Client: How does a small binder grip a surface that mixes glycine- and proline-rich loops with hydrophobic patches and exposed acids? My target is a DUF1579 domain-containing protein from the Terrabacteria group.

The target sequence is: MIGASAGALGIGAAALSPMTALAADSAGVVGTWDVQITDLSTPGGPATFEGVTTFAPGGVVVSMDSNGPSTGIGSWAKKPGHAFVGRFIQFGFDPQGTSKVVVSVSGKMSEEDSIAGTFTYKVYDLKGHVIFGDGNGTFTGKRFSAA

My starting design, a 74-residue helical minibinder, is: DPETEFMKELHSDGPPPRALQLAFWRYKAAVDAGDDAVGDHLEALEEQARIHLRAKGQPEEKFEELRAQLRSRA

Modelled complex:
């Protein structure tokens, strides 16, 4: 425990530099991704838009997209073969009332810098009635690094 | 189907605004359920479509054309 907290620079860093160790720690699905999203279920035809998704240690996912609505927050889990699943909630606001969108994702990382996958979603009113149950689409993404 | 064609005309430069999409889904859910409030949902969908077309600089005649097409096929 103390060695892990001190491992940024000095003790225990003989095999890896601090910057190389930080880059290796960012390997895998954990991190922030710049995502291109295709919603195959958009009324009137498929639509594309951008999103940003962060998979945090501890199984937290945060996702936003350029089509709105609110920030999605939820859970994710690592799967074998650099695969992942996740599920998050976004709220939608319109004059007829608030809706709740539950998004389920399944994807895979390749080359340490790319992700791709599929998603489904359901839209509920706040009383739990399904407004739209057949949402689906695809995504691709590139790692969005701090430097 | 006529609702899909209505939304296709509104899907010109990217995804329709989320409020318009939600109005469409609420309307379709009401139709599928045989909900007595389906007329109210249709009006809400049309209002969101009018707002969207106006924001894109389309003349009111375009909205009225699309509304008439939707209602004649519904």
């Amino acid at each position: 425990m103390i060695g892990a907290s001190a491992g940024a620079l000095g003790i225990g860093a003989a095999a890896l530099s601090p910057m190389t160790a930080l880059a290796a720690d960012s390997a895998g699905v954990v991190g922030t991704w710049d995502v291109q999203i295709t919603d195959l279920s958009t009324p009137g035809g498929p639509a594309t838009f951008e999103g940003v998704t962060t998979f945090a240690p501890g199984g937290v996912v945060v996702s936003m997209d350029s089509n709105g609505p609110s920030t999605g927050i939820g859970s994710w889990a690592k799967k074998p073969g650099h695969a992942f699943v996740g599920r998050f909630i976004q709220f939608g606001f319109d004059p007829q009332g608030t809706s709740k969108v539950v998004v389920s994702v399944s994807g895979k990382m390749s080359e340490e810098d790319s992700i791709a996958g599929t998603f489904t979603y359901k839209v509920y009113d706040l009383k739990g009635h399904v407004i739209f149950g057949d949402g689906n689409g695809t995504f691709t993404g590139k790692r969005f690094s701090a430097a | 189907d006529p609702e899909t064609e209505f939304m296709k005309e509104l899907h010109s430069d990217g995804p329709p605004p989320r409020a318009l999409q939600l109005a469409f889904w609420r309307y379709k859910a009401a139709v599928d359920a045989g909900d007595d409030a389906v007329g109210d949902h249709l009006e809400a969908l049309e209002e969101q479509a009018r707002i969207h077309l106006r924001a894109k600089g389309q003349p009111e005649e375009k909205f009225e054309e699309l509304r008439a097409q939707l209602r004649s096929r519904a």

Consultant: It has to cover nonpolar surface while finding partners for the polar groups it buries. All structures and binding outcomes here are computed, not measured.

Client: The binder's Arg26, in helix 2, forms a salt bridge with the target's Asp94, hydrogen-bonds to the Gly97 backbone and lies against Gln96 and Ile131. Does glutamate in place of Arg26 leave binding unchanged?

Consultant: No, predicted binding goes down. Glutamate still touches Ile131, but it puts a negative charge near Asp94, probably turning attraction into repulsion. The binder's His41 also loses its hydrogen bond to the target's Gln96. The starting design stays.

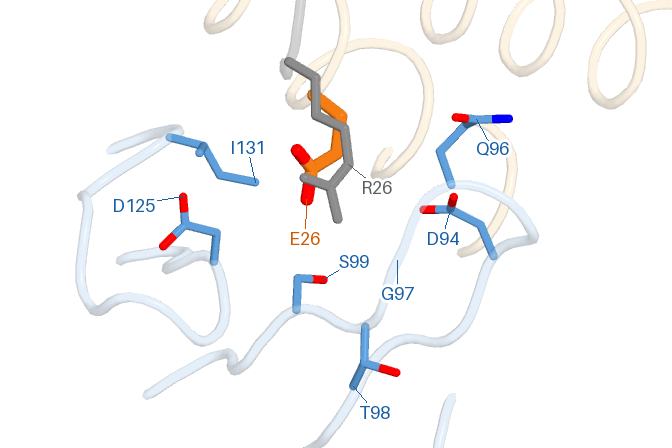
Glutamate in place of Arg26 near the target's Asp94, Gln96 and Ile131, with the old side chain gray, the new one orange and target residues blue. These views use one predicted model apiece and draw its polar contacts as dashes; the text goes by what most predictions agree on, which may be fewer bonds.

Client: The binder's loop residue Pro15 rests on the target's Ala47 and Asn67, and Phe24, in helix 2, on its Pro43. Do glutamine in place of Pro15 and tyrosine in place of Phe24 tighten or loosen the modelled complex?

Consultant: They tighten it, and both carry forward. Gln15 lies against Ala47 and Thr48, hydrogen-bonding to Thr48's backbone and side chain, while Tyr24 keeps the Pro43 contact. Unlike proline, glutamine can donate hydrogen bonds, which may explain the gain, but neither edit can take sole credit.

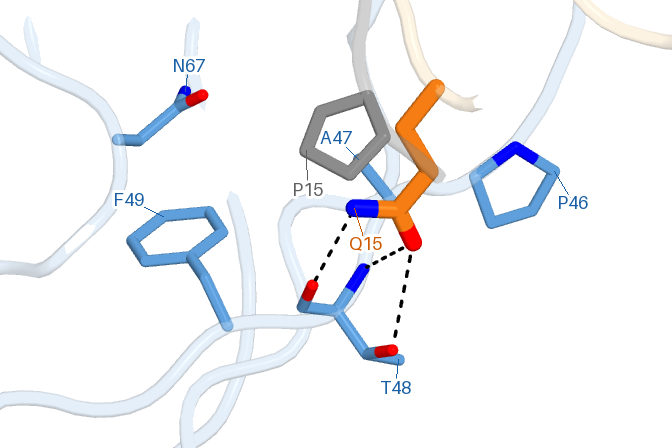
Glutamine in place of Pro15, with the target's Ala47, Thr48 and Asn67.

Client: Gln21, in the binder's helix 2, contacts the target's Thr42 and Pro43. Would valine in place of Gln21 make the binder better?

Consultant: Probably not; it looks unchanged. Valine touches only Pro43, but the binder's Pro16 picks up Thr42 and its Gly14 makes a backbone hydrogen bond with the target's Thr48. These changes may offset one another. Gln21 stays.

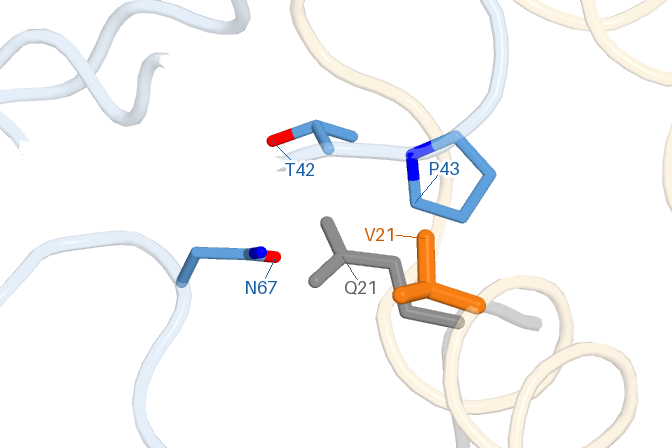
Valine in place of Gln21, beside the target's Thr42 and Pro43.

Client: Met7, in the binder's helix 1, also leans on the target's Pro43. After glycine in place of Met7 and asparagine in place of Gln21, how well does this binder bind?

Consultant: Probably far less well than the best design so far. Gly7 only grazes the target, Asn21 keeps just Pro43, and the binder's Arg26 loses its salt bridge. Glycine removes nonpolar cover and tends to destabilize helices, though either edit could be responsible.

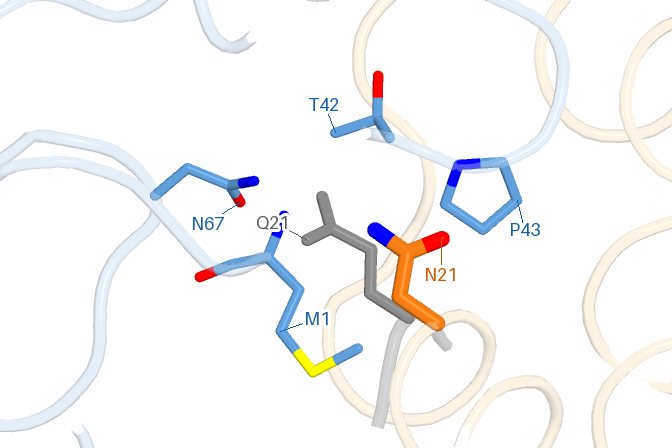
Asparagine in place of Gln21, near the target's Thr42, Pro43 and Asn67.

Client: Take asparagine in place of Gln21, by the target's Thr42 and Pro43, together with methionine in place of Arg26, the partner of its Asp94. Is that candidate worth pursuing for binding?

Consultant: No, it is predicted to bind much worse. Asn21 hardly reaches the target. Met26 lies against Gln96 and Ile131 but offers neither the salt bridge nor the Gly97 hydrogen bond. Those losses are a plausible cause, although asparagine may contribute too.

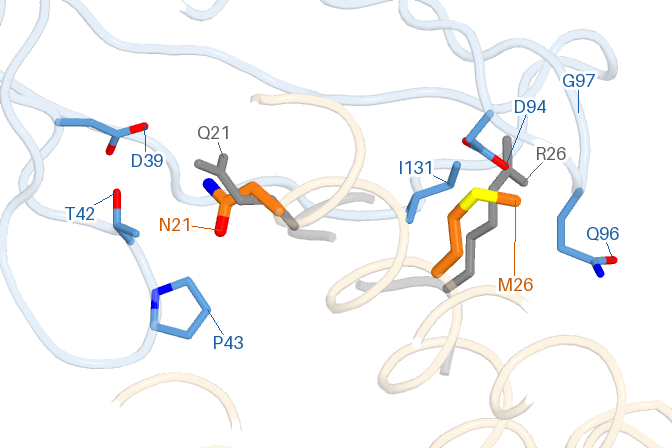
Methionine in place of Arg26 and asparagine in place of Gln21, with the target's Thr42, Pro43, Asp94, Gln96 and Ile131.

Client: The binder's Gln48, in helix 3, just brushes the target's Pro95. What is aspartate in place of Gln48 likely to do to binding?

Consultant: Likely nothing. Asp48 makes no lasting contact with the target, and there seems to be little to lose at this edge of the interface. The edit is not kept.

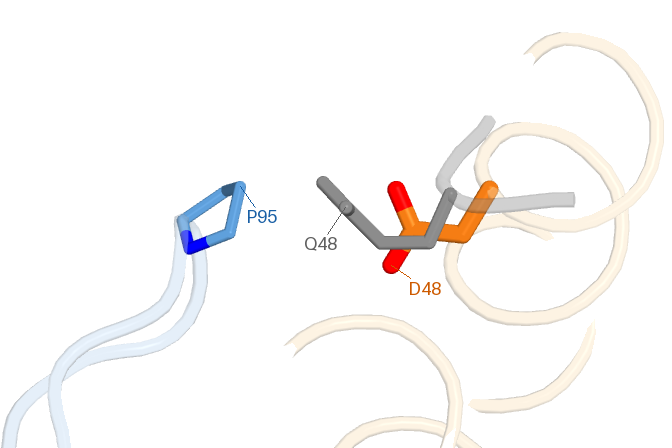
Aspartate in place of Gln48, with the target's Pro95.

Client: Lys8, in the binder's helix 1, touches the target's Gly44, while Arg26 holds its Asp94 and Gly97. Do glutamate in place of Lys8 and tryptophan in place of Arg26 leave binding unchanged?

Consultant: No, predicted binding falls sharply. The candidate has no reliable placement on the target, so its contacts cannot be read. Exchanging arginine for a bulky, neutral ring is a reasonable suspect, but the charge reversal at position 8 may also matter.

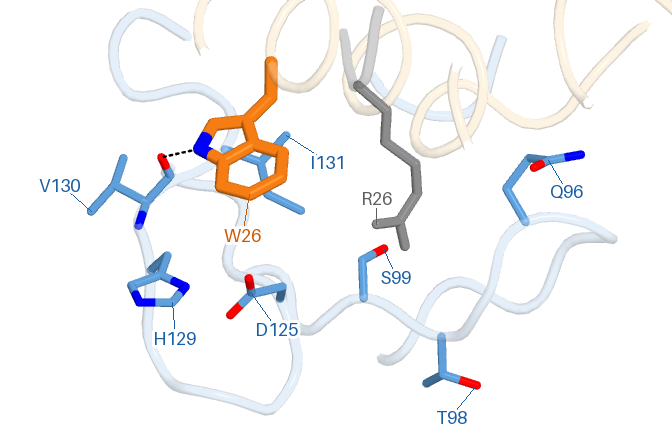
Tryptophan in place of Arg26, with the target's Gln96, Ser99, Asp125 and Ile131.

Client: Consider tryptophan in place of Lys8, at the target's Gly44, with lysine in place of Gln15, which touches its Ala47 and hydrogen-bonds to Thr48. Do they tighten or loosen the modelled complex?

Consultant: They loosen it. Trp8 still meets Gly44. Lys15 leaves Thr48 for a salt bridge with the target's Asp39 and contacts with Thr42, Ala47, Phe49 and Asn67. These may not repay the lost hydrogen bonds, or tryptophan may carry its own cost. Both edits are dropped.

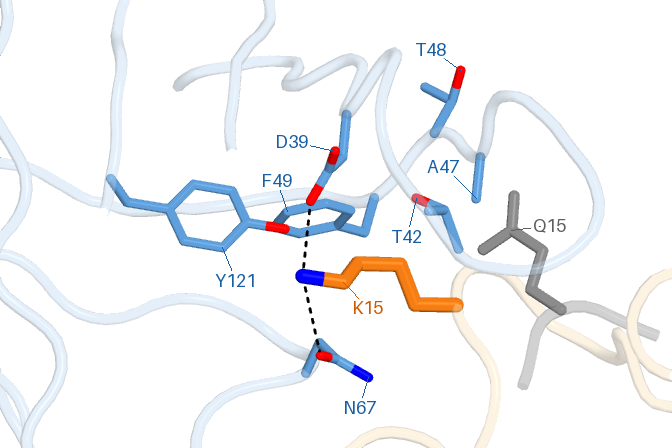
Lysine in place of Gln15, among the target's Asp39, Ala47, Thr48, Phe49 and Asn67.

Client: The binder's Arg18, in helix 2, makes only glancing contact with the target's Asp39, Asn67, Pro69 and Tyr121. Would leucine in place of Arg18 make the binder better?

Consultant: Probably, yes, and this becomes the best design so far. Leu18 settles against Pro69, whose nonpolar ring plausibly suits it better than a long, charged side chain. The helix also seems better seated: the binder's Ala19, Leu22 and Arg26 gain contacts with the target's Asp94, Phe93 and Ser99, respectively.

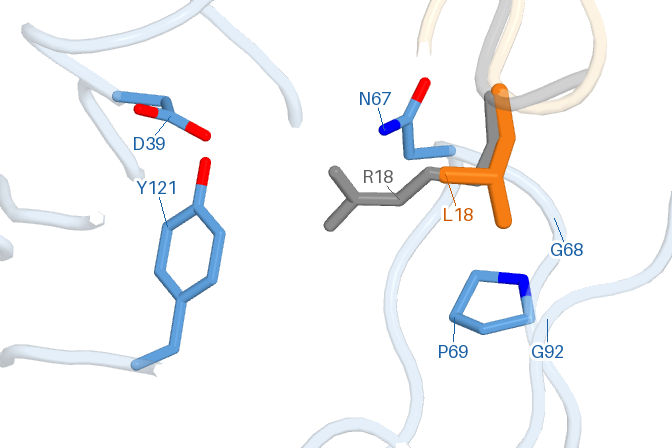
Leucine in place of Arg18, with the target's Asp39, Asn67, Pro69 and Tyr121.

Client: With Leu18 now on the target's Pro69, how well does the binder bind after asparagine in place of Leu18?

Consultant: Probably much less well. Asn18 touches Gly68 and Pro69, but the binder's Gln15 loses its hydrogen bond to the Thr48 side chain. Asparagine is close to leucine in size, so this result and the arginine one suggest a preference for nonpolar character. Leu18 stays.

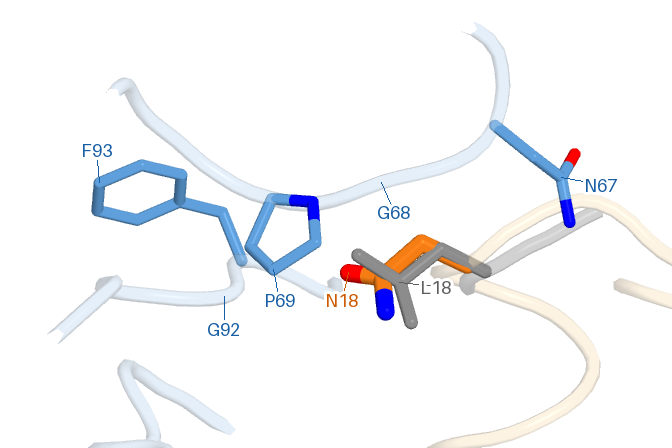
Asparagine in place of Leu18, beside the target's Gly68 and Pro69.

Client: The binder's Arg26 now hydrogen-bonds to the target's Ser99 as well as engaging Asp94, Gln96 and Gly97. Is a candidate with glutamine in place of Arg26 worth pursuing?

Consultant: No, its predicted binding is far worse. Gln26 merely skims Ile131, and the binder's Gln15 loses its hydrogen bonds to the target's Thr48. Polarity alone seems insufficient, as glutamine lacks arginine's reach and charge.

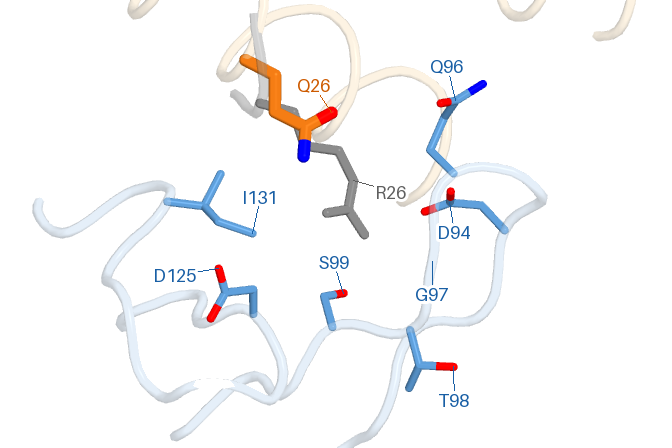
Glutamine in place of Arg26, with the target's Asp94, Gly97, Ser99 and Ile131.

Client: In the binder's helix 2, Gln21 meets the target's Thr42 and Pro43, and Leu22 covers its Gly92, Phe93 and Asp94. What are leucine in place of Gln21 and lysine in place of Leu22 likely to do to binding?

Consultant: Likely diminish it greatly. Leu21 keeps Pro43, while Lys22 forms a salt bridge with Asp94 and hydrogen bonds to Gly97 and Ser99. The binder shifts, and its Gln15 leaves the target's Thr48. Lysine may be giving up useful packing to compete for Arg26's partners, though the two edits cannot be separated.

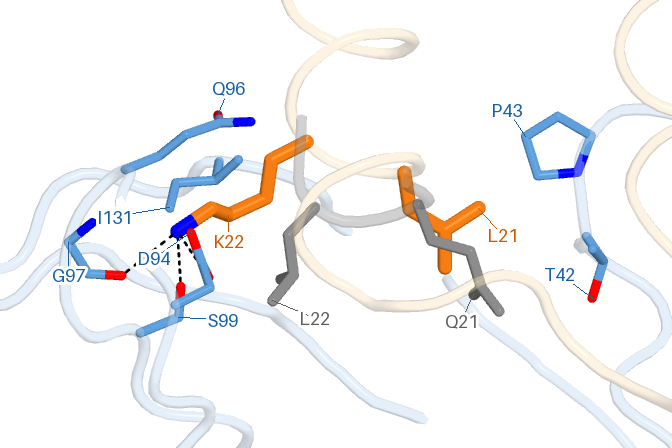
Lysine in place of Leu22 and leucine in place of Gln21, with the target's Pro43, Asp94, Gly97 and Ser99.

Client: Does tyrosine in place of Arg26, the binder's link to the target's Asp94, Gly97 and Ser99, leave binding unchanged?

Consultant: No, predicted binding drops steeply, and no dependable bound arrangement emerges. A neutral ring with a hydroxyl presumably cannot stand in for arginine's flexible, positively charged hydrogen-bond donor.

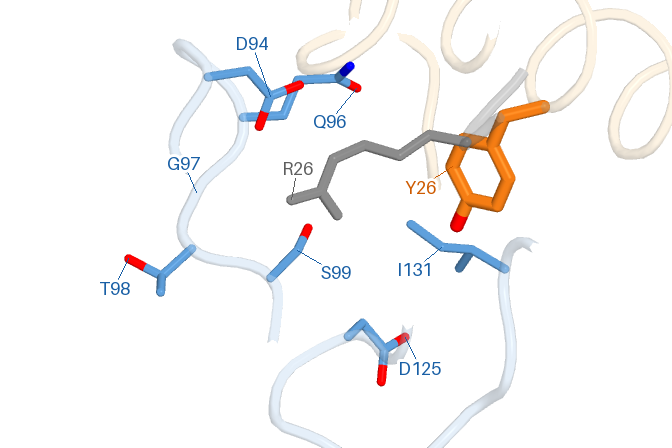
Tyrosine in place of Arg26, laid onto the earlier design's pose near the target's Asp94, Gly97 and Ser99.

Client: His11, in the binder's helix 1, lies on the target's Gly44 and Gly45 and hydrogen-bonds to the backbone of Gly45 and Pro46. Does tryptophan in place of His11 tighten or loosen the modelled complex?

Consultant: It loosens it considerably. Trp11 scarcely touches Gly44, and those hydrogen bonds disappear. A glycine-rich loop offers mostly backbone, which histidine's compact ring can both donate to and accept from. Tryptophan is probably too large to take the same position.

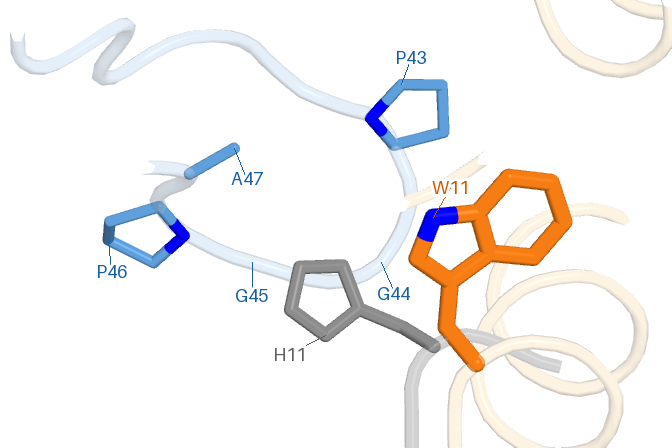
Tryptophan in place of His11, beside the target's Gly44, Gly45 and Pro46.

Client: The binder's Ala29, in helix 2, sits against the target's Ile131. Would glutamine in place of Ala29 make the binder better?

Consultant: Probably not; it looks much worse. Gln29 gains a hydrogen bond to the target's Val130 backbone but gives up Ile131. Farther off, the binder's His11 and Gln15 lose their backbone partners at Pro46 and Thr48. The longer side chain may nudge the whole binder out of position.

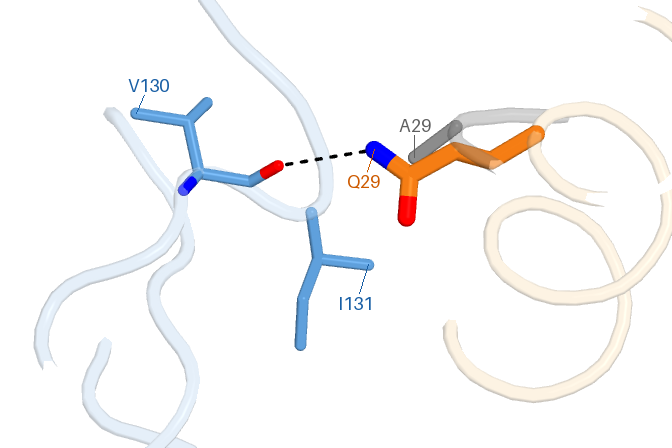
Glutamine in place of Ala29, with the target's Val130 and Ile131.

Client: The binder's Tyr24 rests on the target's Pro43. After leucine in place of Tyr24, how well does it bind?

Consultant: Probably far less well. Leu24 still touches Pro43, but the binder's His11 loses its hold on the target's Gly44 and Gly45. Aromatic rings stack well against proline, and this one may also help position helix 1, although the contacts do not establish that.

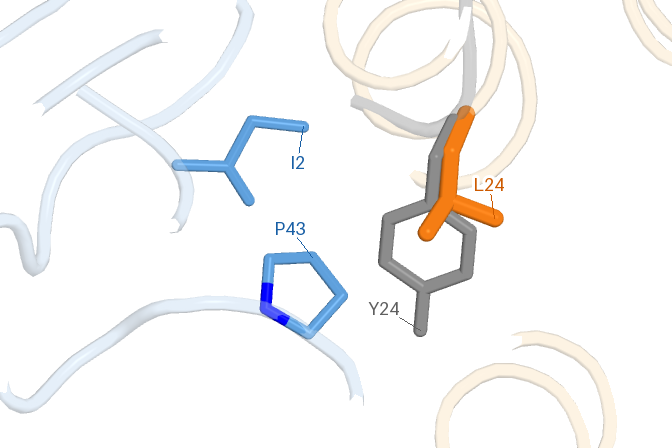
Leucine in place of Tyr24, next to the target's Pro43.

Client: Trp25, in the binder's helix 2, spans the target's Pro43, Tyr121, Val123, Ile131 and Phe132. Is a candidate with aspartate in place of Trp25 worth pursuing?

Consultant: No, it is expected to bind far worse, and its position on the target is uncertain. A short, charged side chain would cover little of this hydrophobic patch and be costly to bury there.

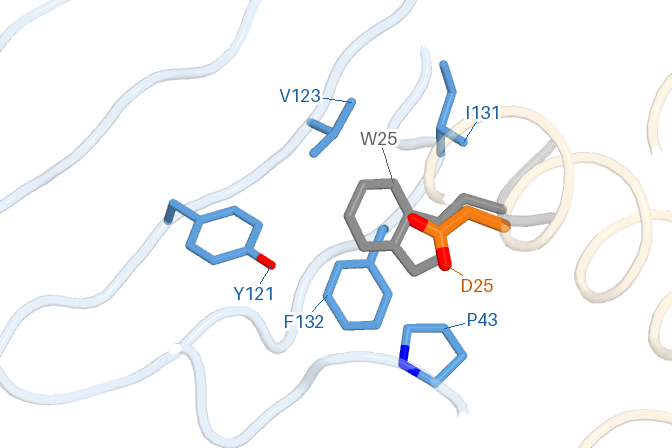
Aspartate in place of Trp25, with the target's Pro43, Tyr121, Val123, Ile131 and Phe132.

Client: What about tryptophan in place of Tyr24, on the target's Pro43, with tyrosine in place of Arg26, at its Asp94? What are they likely to do to binding?

Consultant: Likely diminish it severely, with no trustworthy pose. Tyr26 alone has that effect in the predictions, so this candidate says little about tryptophan at position 24.

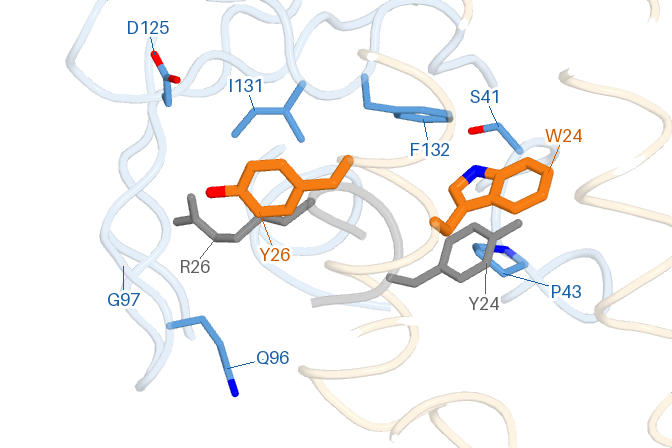
Tyrosine in place of Arg26 and tryptophan in place of Tyr24, with the target's Pro43, Gln96, Gly97 and Ile131.

Client: Does methionine in place of Trp25, over the target's Pro43, Tyr121, Val123, Ile131 and Phe132, leave binding unchanged?

Consultant: No, predicted binding goes up, and the edit is kept. Met25 retains all those partners except Tyr121. The binder's Leu18 gains the target's Asn67, although Gln15 loses its bond to the Thr48 side chain. The contacts alone do not explain the gain; a flexible hydrophobic chain may fit more easily than a rigid ring.

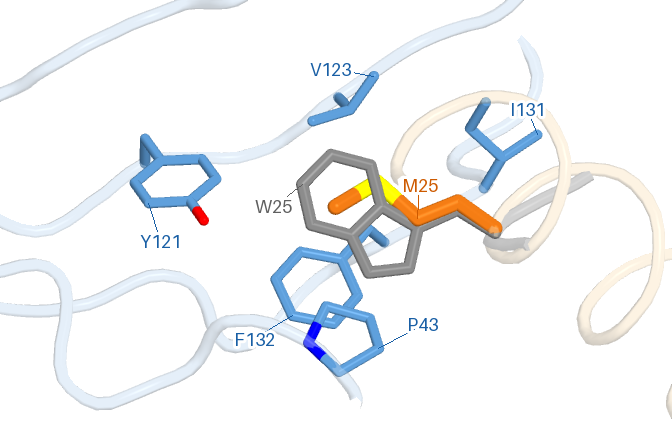
Methionine in place of Trp25, with the target's Pro43, Val123, Ile131 and Phe132.

Client: Which design is best overall?

Consultant: That one, carrying Gln15, Leu18, Tyr24 and Met25. It is predicted to bind far better than the starting design, with a confidently modelled interface.

Its sequence is: DPETEFMKELHSDGQPPLALQLAYMRYKAAVDAGDDAVGDHLEALEEQARIHLRAKGQPEEKFEELRAQLRSRA

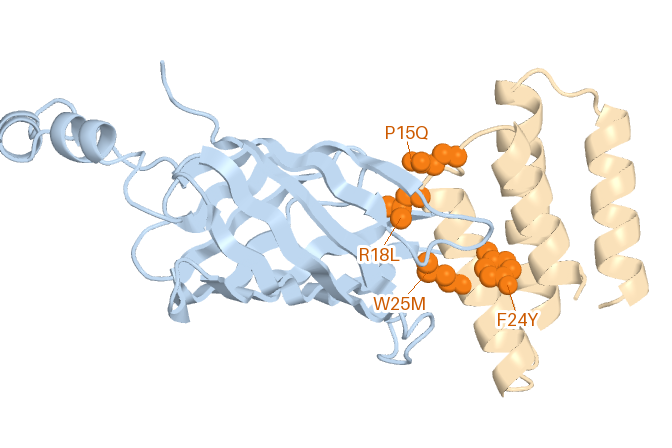
The final complex, with the target pale blue, the binder pale orange and side chains that differ from the start as orange spheres.

Client: So what does this target want from a binder?

Consultant: The predictions favor a largely nonpolar face on helix 2, bordered by well-placed polar groups. On the binder, that means leucine at 18 for the target's Pro69, an aromatic ring at 24 for Pro43, methionine at 25 for the patch around Val123 and Phe132, and small alanine at 29 for Ile131. Met7 and Leu22 also look worth keeping, though the evidence comes from paired edits.

Among polar residues, the predictions favor the binder's Arg26 for the target's Asp94 and Gly97, His11 for the Gly45 and Pro46 backbone, and, less certainly, Gln15 for the Thr48 backbone. The binder tolerates valine at 21 and aspartate at 48 without predicted gain.

They argue against replacing Arg26, putting polar residues at 18 or an acid at 25, and adding bulk at 11 or 29. A new salt bridge or hydrogen bond is not enough if the rest of the interface gives way to make it.